Q: The target is the stress-response A/B barrel domain-containing protein from Faecalibaculum.

Target sequence: MTHIVFFELKDPTPENREALVKILQKLNTEDVPMAQSFECGADILGSDRSLDAALVVKLPADQLEAYANDPYHCRIKTEMAPLLQRSMTVDFD

Starting nanobody binder, numbered sequentially: QVQLVESGGGLVQAGGSLRLSCAASGRTDSIYDVGWFRQAPGKEREFVAAIIWGGGTTYYADSVKGRFTISRDNAKNTVYLQMNSLKPEDTAVYYCAADTDEYGLLGVTDRADYWGQGTQVTVSS

This is the structural model for those sequences.
């Protein structure tokens, strides 16, 4: 399945978008072994309809709960949380 | 919808202990984070403790660290707050809160999607 996360920052500056993406880039398939791939990036358009960054994860659908509770993934969540206003998700096969 | 129901509040002497419970029902598969806030009379509501849903990481406000322990019983969809070494300053209404934001942390992102009605904790000297 494809798990997509969209991020909104509390303070959407170029510096904070870069900081968020640097944290997201710590996600990897060696430390989070149920994940098949990670992709992330900061928004480049900057329109009134744009969010600040996205994360795309590919993983088996039956591993989504294990992914959510993975200790490494949870530590990364803790690093990101001070920057974030909210996140939203879309999931598909 | 998620519903949260608190219980276990009451009157206790300083140095005593209480255990609060928060039972979650409804769409509990959408919860990522559950925790406790408290509000004393004339003060703003403040973060106390939270646990990432599914038995994950716990985190605490500095004022309660080492005295309070948050835990979860997955079979009952219930989160517990064990409060030890209680002080008069811990007197407040304690609210259970739940967040459905995968990357939100209750005391950090300043939001929760669901709130309980609260349970009174009173610590006498």
């Amino acid at each position: 399945m494809t798990h997509i996360v969209f991020f909104e920052l509390k303070d959407p500056t170029p510096e904070n978008r870069e900081a968020l993406v640097k944290i997201l880039q710590k996600l990897n398939t060696e430390d989070v072994p149920m994940a098949q791939s990670f992709e992330c990036g900061a928004d480049i358009l900057g329109s009134d309809r744009s969010l600040d960054a996205a994360l795309v994860v590919k993983l088996p659908a039956d591993q989504l709960e294990a992914y959510a509770n993975d200790p490494y993934h949870c530590r990364i969540k803790t690093e990101m949380a001070p920057l974030l206003q909210r996140s939203m998700t879309v999931d598909f096969d | 919808q998620v519903q949260l129901v608190e219980s276990g509040g009451g009157l206790v002497q300083a140095g005593g202990s209480l255990r609060l419970s928060c039972a979650a029902s409804g769409r509990t598969d959408s919860i990522y984070d559950v925790g406790w806030f408290r509000q004393a009379p004339g003060k703003e509501r403040e973060f106390v403790a939270a646990i990432i849903w599914g038995g994950g990481t716990t985190y605490y406000a500095d004022s309660v660290k080492g005295r309070f322990t948050i835990s979860r019983d997955n079979a009952k969809n219930t989160v517990y707050l064990q409060m030890n070494s209680l002080k008069p300053e811990d007197t407040a209404v304690y609210y259970c809160a739940a967040d459905t934001d995968e990357y939100g942390l209750l005391g950090v992102t300043d939001r929760a999607d669901y709130w309980g009605q609260g349970t009174q904790v009173t610590v006498s000297s």

A: Every structure and binding effect described here is a computational prediction, not a measurement.

Q: The first round is p.Leu105Tyr/p.Thr109Ser in the binder's CDR3. Leu105 rests on target Thr78 and Ala81, while Thr109 grazes target Lys10, Ala81, Leu84 and Gln85. Is predicted binding lower or higher?

A: Lower, so the starting design remains the running best. The variant has no reliable placement. Tyrosine may be too bulky against this helix, though the serine could also contribute.

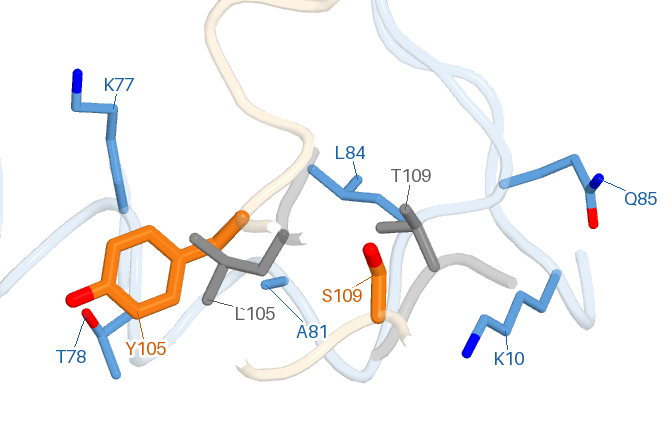
p.Leu105Tyr/p.Thr109Ser near target Thr78, Ala81 and Gln85, with old side chains gray, new ones orange and target residues blue. Throughout, dashed lines are the polar contacts of just the one model drawn; the text follows the consensus of the predictions, so the two can differ.

Q: In p.Asp33Tyr/p.Gly54Arg, CDR1's Asp33 has no stable contact and CDR2's Gly54 just brushes target Asn69. Which direction does computed affinity move?

A: Sharply upward, and this becomes the running best. Tyr33 and neighboring Tyr32 hydrogen-bond to target Lys77. Arg54 forms a salt bridge with target Glu65 and a backbone hydrogen bond to Asn69, which binder Ile52 and Gly56 also engage. Binder Tyr103 loses target His73, but the new grip on the helical face probably outweighs that. Neither substitution can be credited alone.

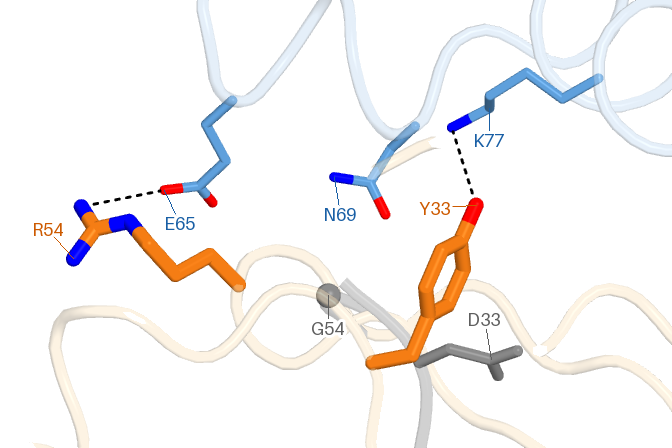
p.Asp33Tyr/p.Gly54Arg with target Glu65, Asn69 and Lys77.

Q: In CDR3, Leu106 lies against target Lys77 and Thr78, and Arg111 contacts target Gln85 and Arg86, hydrogen-bonding to the Gln85 backbone. Does p.Leu106Ile/p.Arg111Pro do anything to modelled binding?

A: Yes, it weakens it greatly, leaving no dependable pose. Proline cannot donate that hydrogen bond, and isoleucine branches closer to the backbone, so either might unsettle the loop.

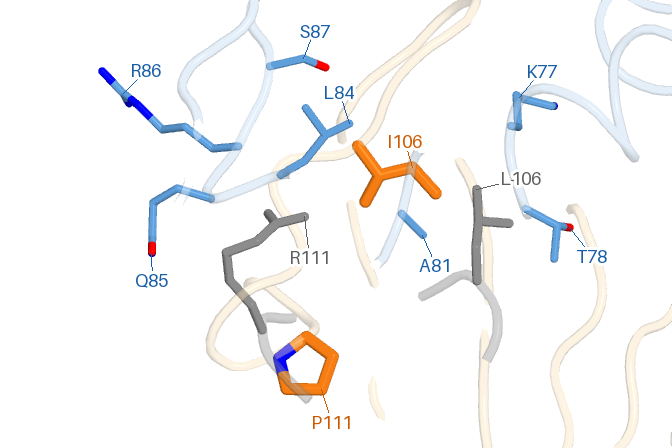
p.Leu106Ile/p.Arg111Pro laid onto the earlier pose, near target Lys77, Thr78, Gln85 and Arg86.

Q: CDR2's Thr57 hydrogen-bonds to target Asn69 through both backbone and side chain. Is predicted binding lower or higher after p.Thr57Gly?

A: Much lower. The backbone bond survives, but the side-chain bond goes with the hydroxyl. That loss, along with glycine's flexibility, probably loosens CDR2.

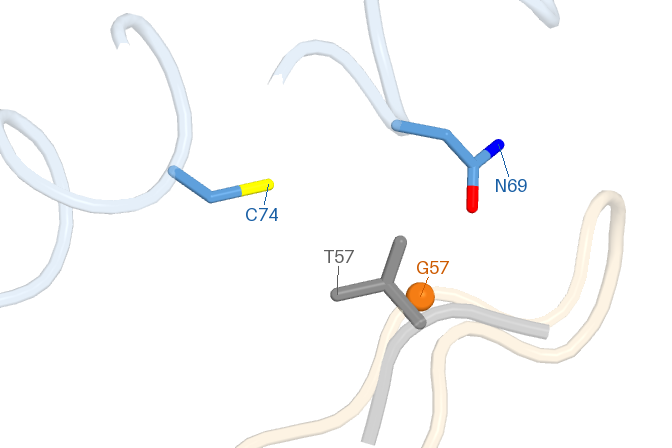
p.Thr57Gly beside target Asn69 and Cys74.

Q: CDR3's Asp101 hydrogen-bonds to the side chain and backbone of target Ser87, on a strand. Tyr103 nestles among target Val5, Phe7, Lys77, Met80, Leu84 and Ser87. Where does expected affinity go with p.Asp101Gln/p.Tyr103Val?

A: Steeply downward, with no trustworthy pose. Glutamine is longer than aspartate and uncharged, while valine would fill little of the largely hydrophobic pocket. Either could be responsible.

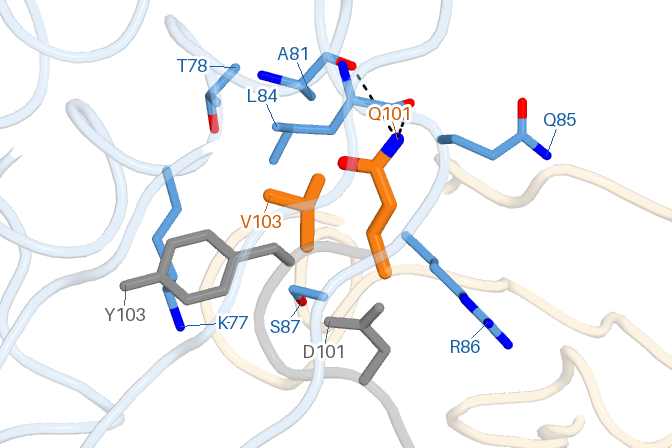
p.Asp101Gln/p.Tyr103Val near target Lys77, Leu84 and Ser87.

Q: Does p.Asp101Ser/p.Tyr103Met, replacing the same Ser87 partner and pocket residue, affect computed binding?

A: Yes, it weakens it severely, and the placement is uncertain. Serine may fall short of the strand, and methionine, though hydrophobic, lacks a rigid ring.

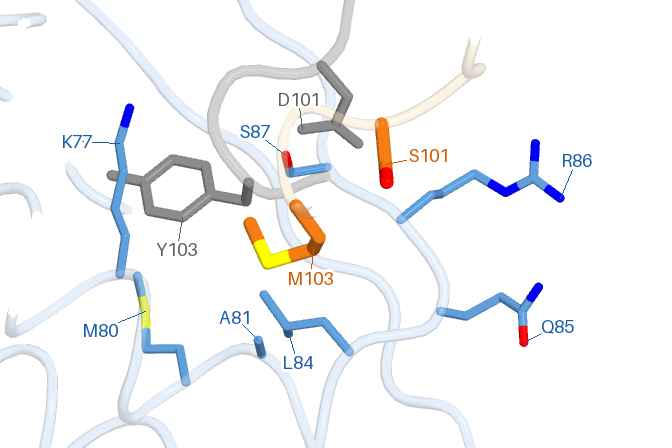
p.Asp101Ser/p.Tyr103Met near target Lys77, Met80 and Ser87.

Q: CDR2's Ile52 leans on target Asn69, and CDR3's Val108 on target Ala81 and Pro82. Is modelled binding lower or higher after p.Ile52Gly/p.Val108Tyr?

A: Far lower. Tyr108 keeps valine's partners, but Gly52 loses touch with the target. Binder Gly56 and Thr57 lose their backbone bonds to Asn69, and Tyr32 its bond to Lys77. This suggests that isoleucine braces the area, although Tyr108 may share the blame.

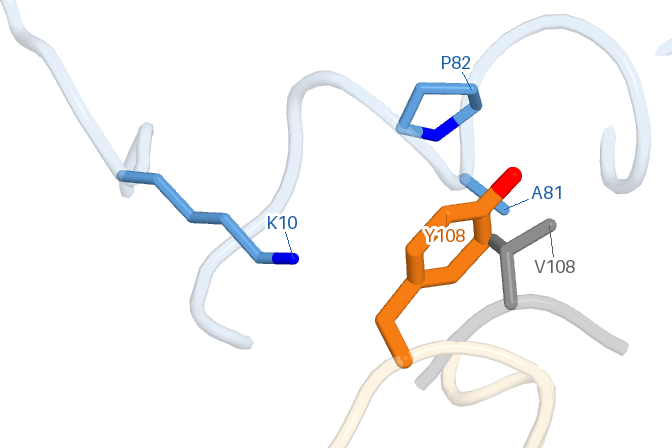
The p.Val108Tyr part of the pair, with target Lys10, Ala81 and Pro82.

Q: Which way does predicted affinity move with p.Asp101Tyr alone, replacing the binder residue bonded to target Ser87?

A: Far downward, and no convincing pose emerges. This isolates position 101, where a compact carboxylate probably accepts hydrogen bonds from the strand in a way that a large ring cannot.

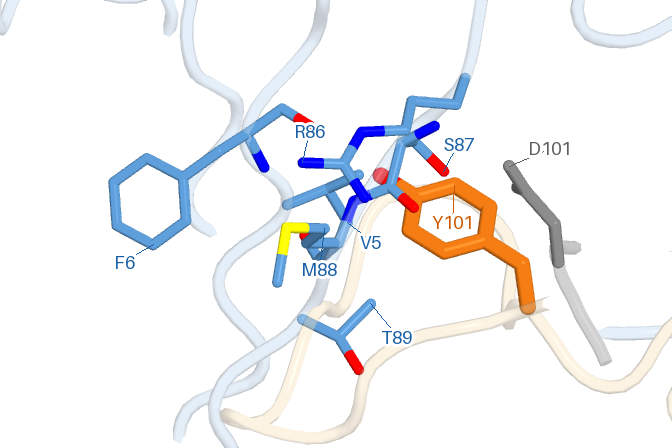
p.Asp101Tyr laid onto the earlier pose, near target Arg86, Ser87 and Met88.

Q: Does p.Leu106Arg, at the CDR3 leucine touching target Lys77 and Thr78, change expected binding?

A: Yes, it weakens it markedly, with no settled placement. Swapping a hydrophobic side chain for a positive one beside Lys77 plausibly costs packing and adds repulsion.

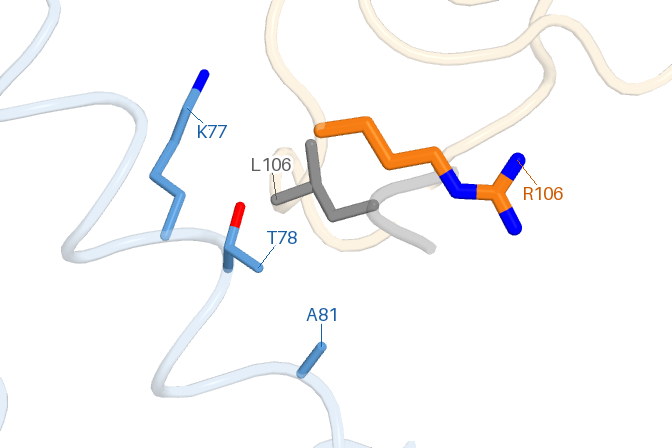
p.Leu106Arg near target Lys77, Thr78 and Ala81.

Q: In CDR2, Gly56 has a backbone hydrogen bond to target Asn69, and Tyr59 sits against target Cys74. Is computed binding lower or higher after p.Gly56Lys/p.Tyr59Lys?

A: Much lower. Lys56 keeps the backbone bond, but Lys59 finds no lasting partner, and binder Arg54 loses its salt bridge to target Glu65. Losing the ring or crowding the loop with positive charge could explain it.

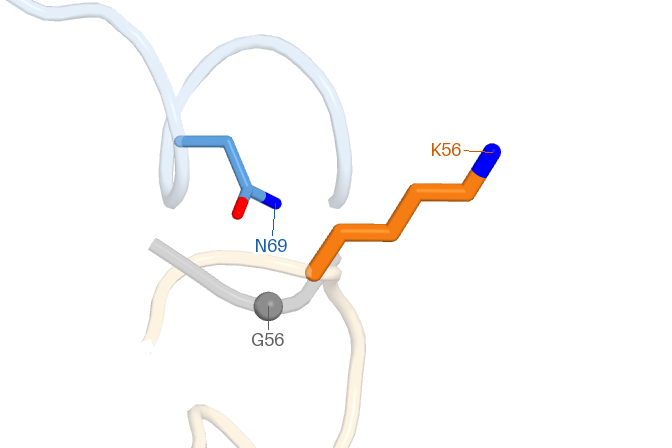
The p.Gly56Lys part of the pair, beside target Asn69.

Q: Binder Ile52 touches target Asn69, while Arg54 bonds to that residue and pairs with target Glu65. Which direction does modelled affinity take with p.Ile52Trp/p.Arg54Asp?

A: Strongly downward, without a credible pose. Aspartate would face Glu65 with a like charge, and tryptophan may not fit isoleucine's space. Their effects cannot be separated.

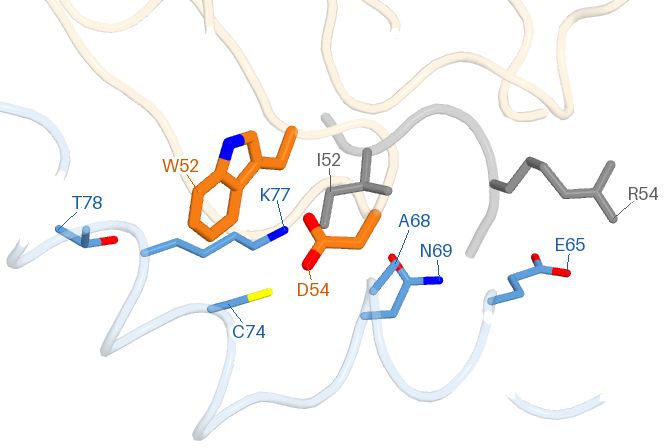
p.Ile52Trp/p.Arg54Asp near target Glu65, Asn69 and Cys74.

Q: Does p.Tyr59Phe, at the CDR2 ring resting on target Cys74, do anything to predicted binding?

A: Yes, it strengthens it, giving a new running best. Phe59 still meets Cys74, while binder Val108 slips off target Pro82. Perhaps a purely nonpolar ring suits this spot, but the contacts don't explain the gain.

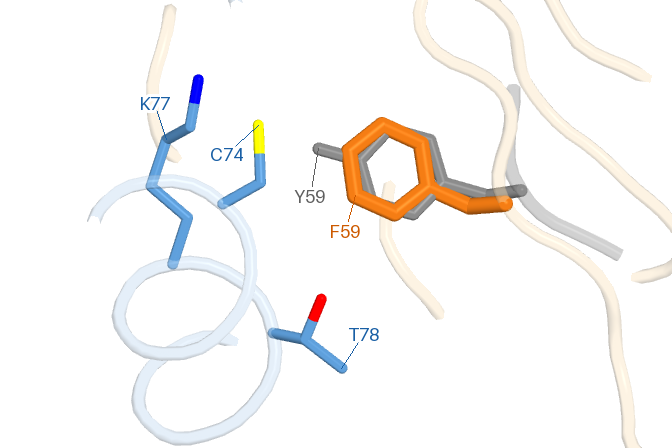
p.Tyr59Phe with target Cys74, Lys77 and Thr78.

Q: In the running best, CDR3's Leu105 and Asp110 make no consistent target contact. Is expected binding lower or higher after p.Leu105Val/p.Asp110Gly?

A: Neither; it is essentially the same, so the pair is not kept. Val105 reaches target Lys77 and Ala81, binder Val108 regains Pro82, and Gly110 stays clear. A more flexible loop might offset the added packing.

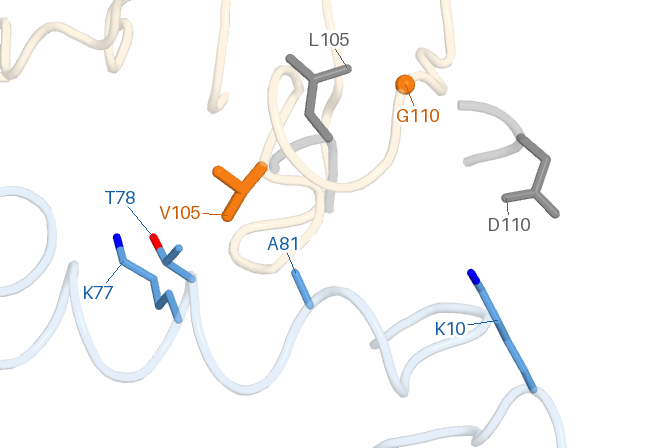
p.Leu105Val/p.Asp110Gly near target Lys10, Lys77, Thr78 and Ala81.

Q: Binder Gly56 bonds through its backbone to target Asn69, and CDR3's Gly107 has no regular partner. Which way does computed affinity move with p.Gly56Ser/p.Gly107Ser?

A: Nowhere much, and the running best stands. Ser56 keeps the bond, and Ser107 stays off the target. Binder Leu105 gains Lys77 and Thr78, but the Arg54 salt bridge and Phe59's contact with Cys74 disappear, so the changes may cancel.

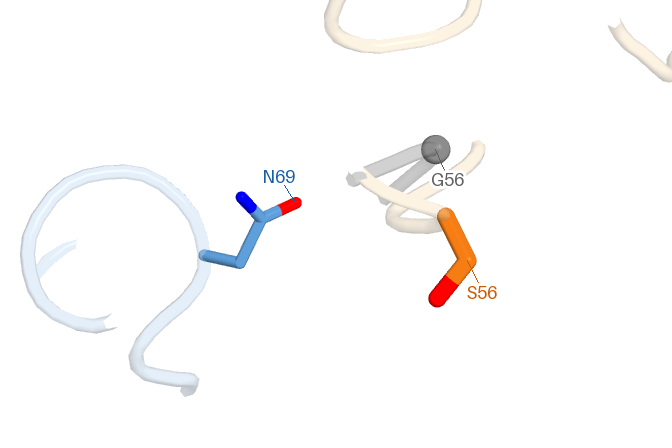
The p.Gly56Ser part of the pair, beside target Asn69.

Q: Does p.Leu105Val/p.Gly107Ser, at two CDR3 positions without stable target contacts, alter modelled binding?

A: Yes, it strengthens it, and this becomes the running best. Val105 fits against target Lys77, Thr78 and Ala81, and binder Val108 gains Thr78 and Pro82, although Phe59 leaves Cys74. Ser107 has no steady partner but may stiffen the loop while the smaller valine settles onto the helix. Each appeared earlier in a neutral pair, so neither earns sole credit.

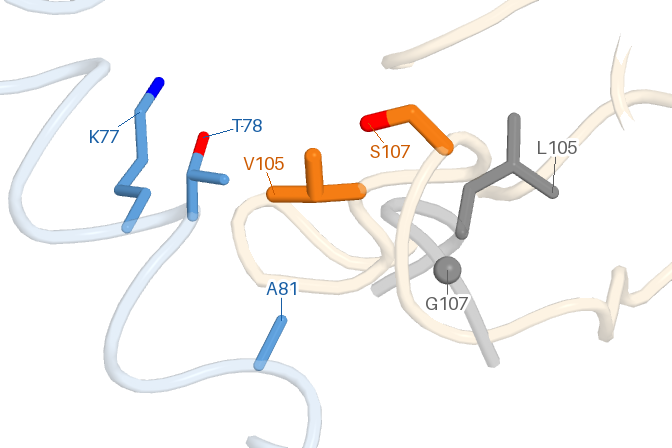
p.Leu105Val/p.Gly107Ser with target Lys77, Thr78 and Ala81.

Q: Is predicted binding lower or higher after p.Ile52Thr, at the CDR2 residue lying against target Asn69?

A: Far lower. Thr52 makes a new hydrogen bond to Asn69, but binder Thr57 loses its backbone bond and packing there, and Tyr33 replaces Tyr32 on target Lys77. As the glycine variant hinted, isoleucine's hydrophobic bulk seems to support its neighbors, which a hydrogen bond cannot make up for.

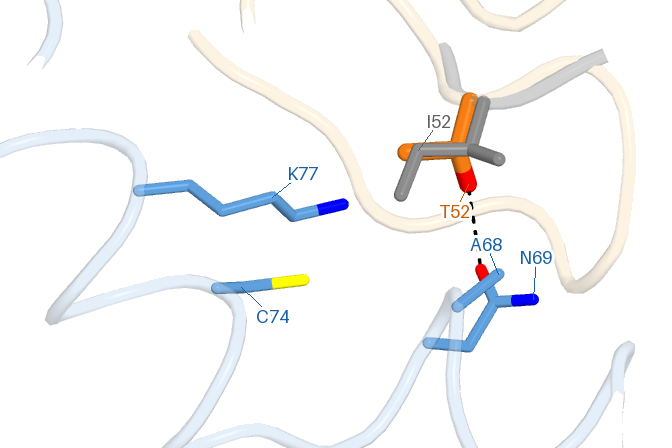
p.Ile52Thr with target Ala68, Asn69, Cys74 and Lys77.

Q: CDR3's Glu102 hydrogen-bonds to target His3, and Tyr103 occupies the pocket of target Val5, Phe7, Lys77, Met80 and Leu84. Where does expected affinity go with p.Glu102Leu/p.Tyr103Trp?

A: Sharply downward, with no reliable pose. Leucine cannot bond to the histidine, and tryptophan may overfill the pocket.

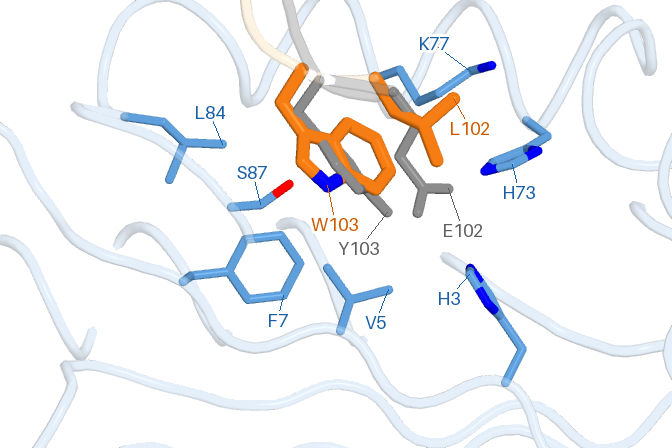
p.Glu102Leu/p.Tyr103Trp laid onto the earlier pose, near target His3, Val5 and Phe7.

Q: Does p.Glu102Val/p.Tyr103Phe, at the same His3 partner and pocket residue, change computed binding?

A: Yes, it weakens it greatly, and the placement is again doubtful. Phenylalanine keeps the ring, which casts suspicion on losing Glu102. Still, tyrosine's hydroxyl bonds to target His73 in some designs and may matter too.

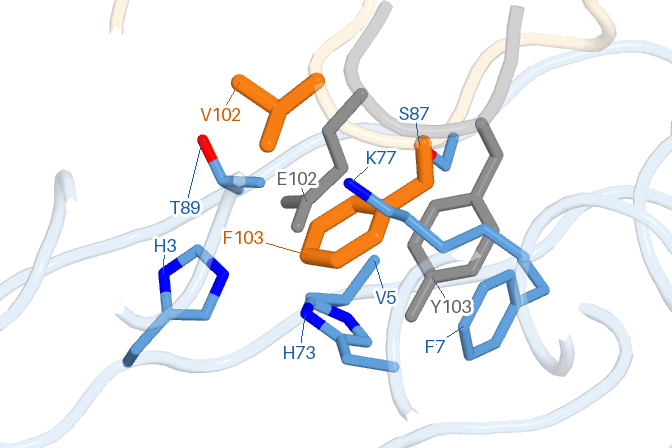
p.Glu102Val/p.Tyr103Phe laid onto the earlier pose, near target His3, Phe7 and His73.

Q: Binder Val105 touches target Lys77, Thr78 and Ala81, while Val108 touches Thr78 and Pro82. Is modelled binding lower or higher after p.Val105Asn/p.Val108Met?

A: Much lower. Asn105 only skims Ala81, and Met108 shifts onto that residue. Binder Thr109 loses Ala81, and Arg111 its bond to the target's Leu84 backbone. The compact valines probably match this helix better than a polar or longer side chain does.

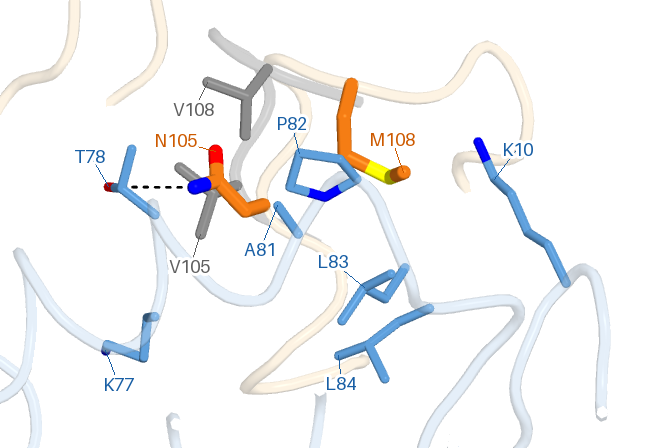
p.Val105Asn/p.Val108Met near target Lys77, Thr78, Ala81 and Pro82.

Q: Which design is best overall?

A: The one carrying p.Asp33Tyr/p.Gly54Arg/p.Tyr59Phe/p.Leu105Val/p.Gly107Ser. It is predicted to bind far better than the start, with a confidently modelled interface.

Final sequence: QVQLVESGGGLVQAGGSLRLSCAASGRTDSIYYVGWFRQAPGKEREFVAAIIWRGGTTFYADSVKGRFTISRDNAKNTVYLQMNSLKPEDTAVYYCAADTDEYGVLSVTDRADYWGQGTQVTVSS

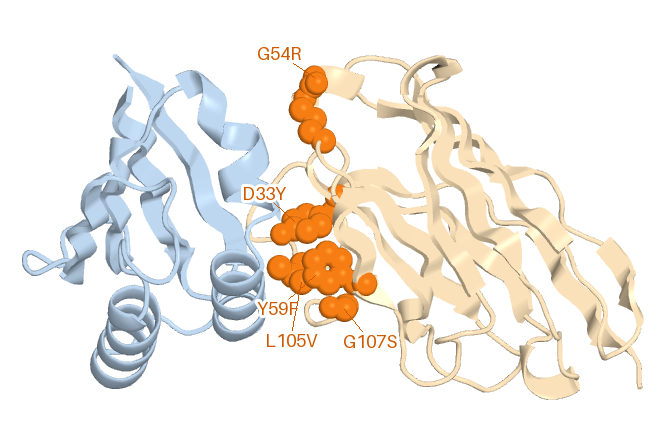
The final complex, with the target pale blue, the binder pale orange and side chains that differ from the start as orange spheres.

Q: What does this target want from a binder?

A: The predictions favor a CDR3 anchored by Asp101 on target Ser87, Glu102 on target His3, and Tyr103 in the pocket around target Val5, Phe7 and Met80, though the last two binder residues were never changed alone. Along the target helix from Lys77 to Pro82, they favor compact hydrophobic side chains at binder 105 and 108, with leucine kept at 106. Binder Arg111 adds bonds to the backbone of target Leu84 and Gln85, despite the nearby positive Lys10.

In the other loops, they favor Ile52 and Thr57 against target Asn69, Arg54 beside target Glu65, and Tyr32 bonded to target Lys77. Tyr33, Phe59 and Ser107 come with predicted gains but lack steady contacts in the final model.

The predictions argue against shrinking binder Ile52 or Thr57, placing a large ring at 101 or a positive charge at 106, and disturbing the stretch from 101 to 103, where every variant tried lost a dependable pose.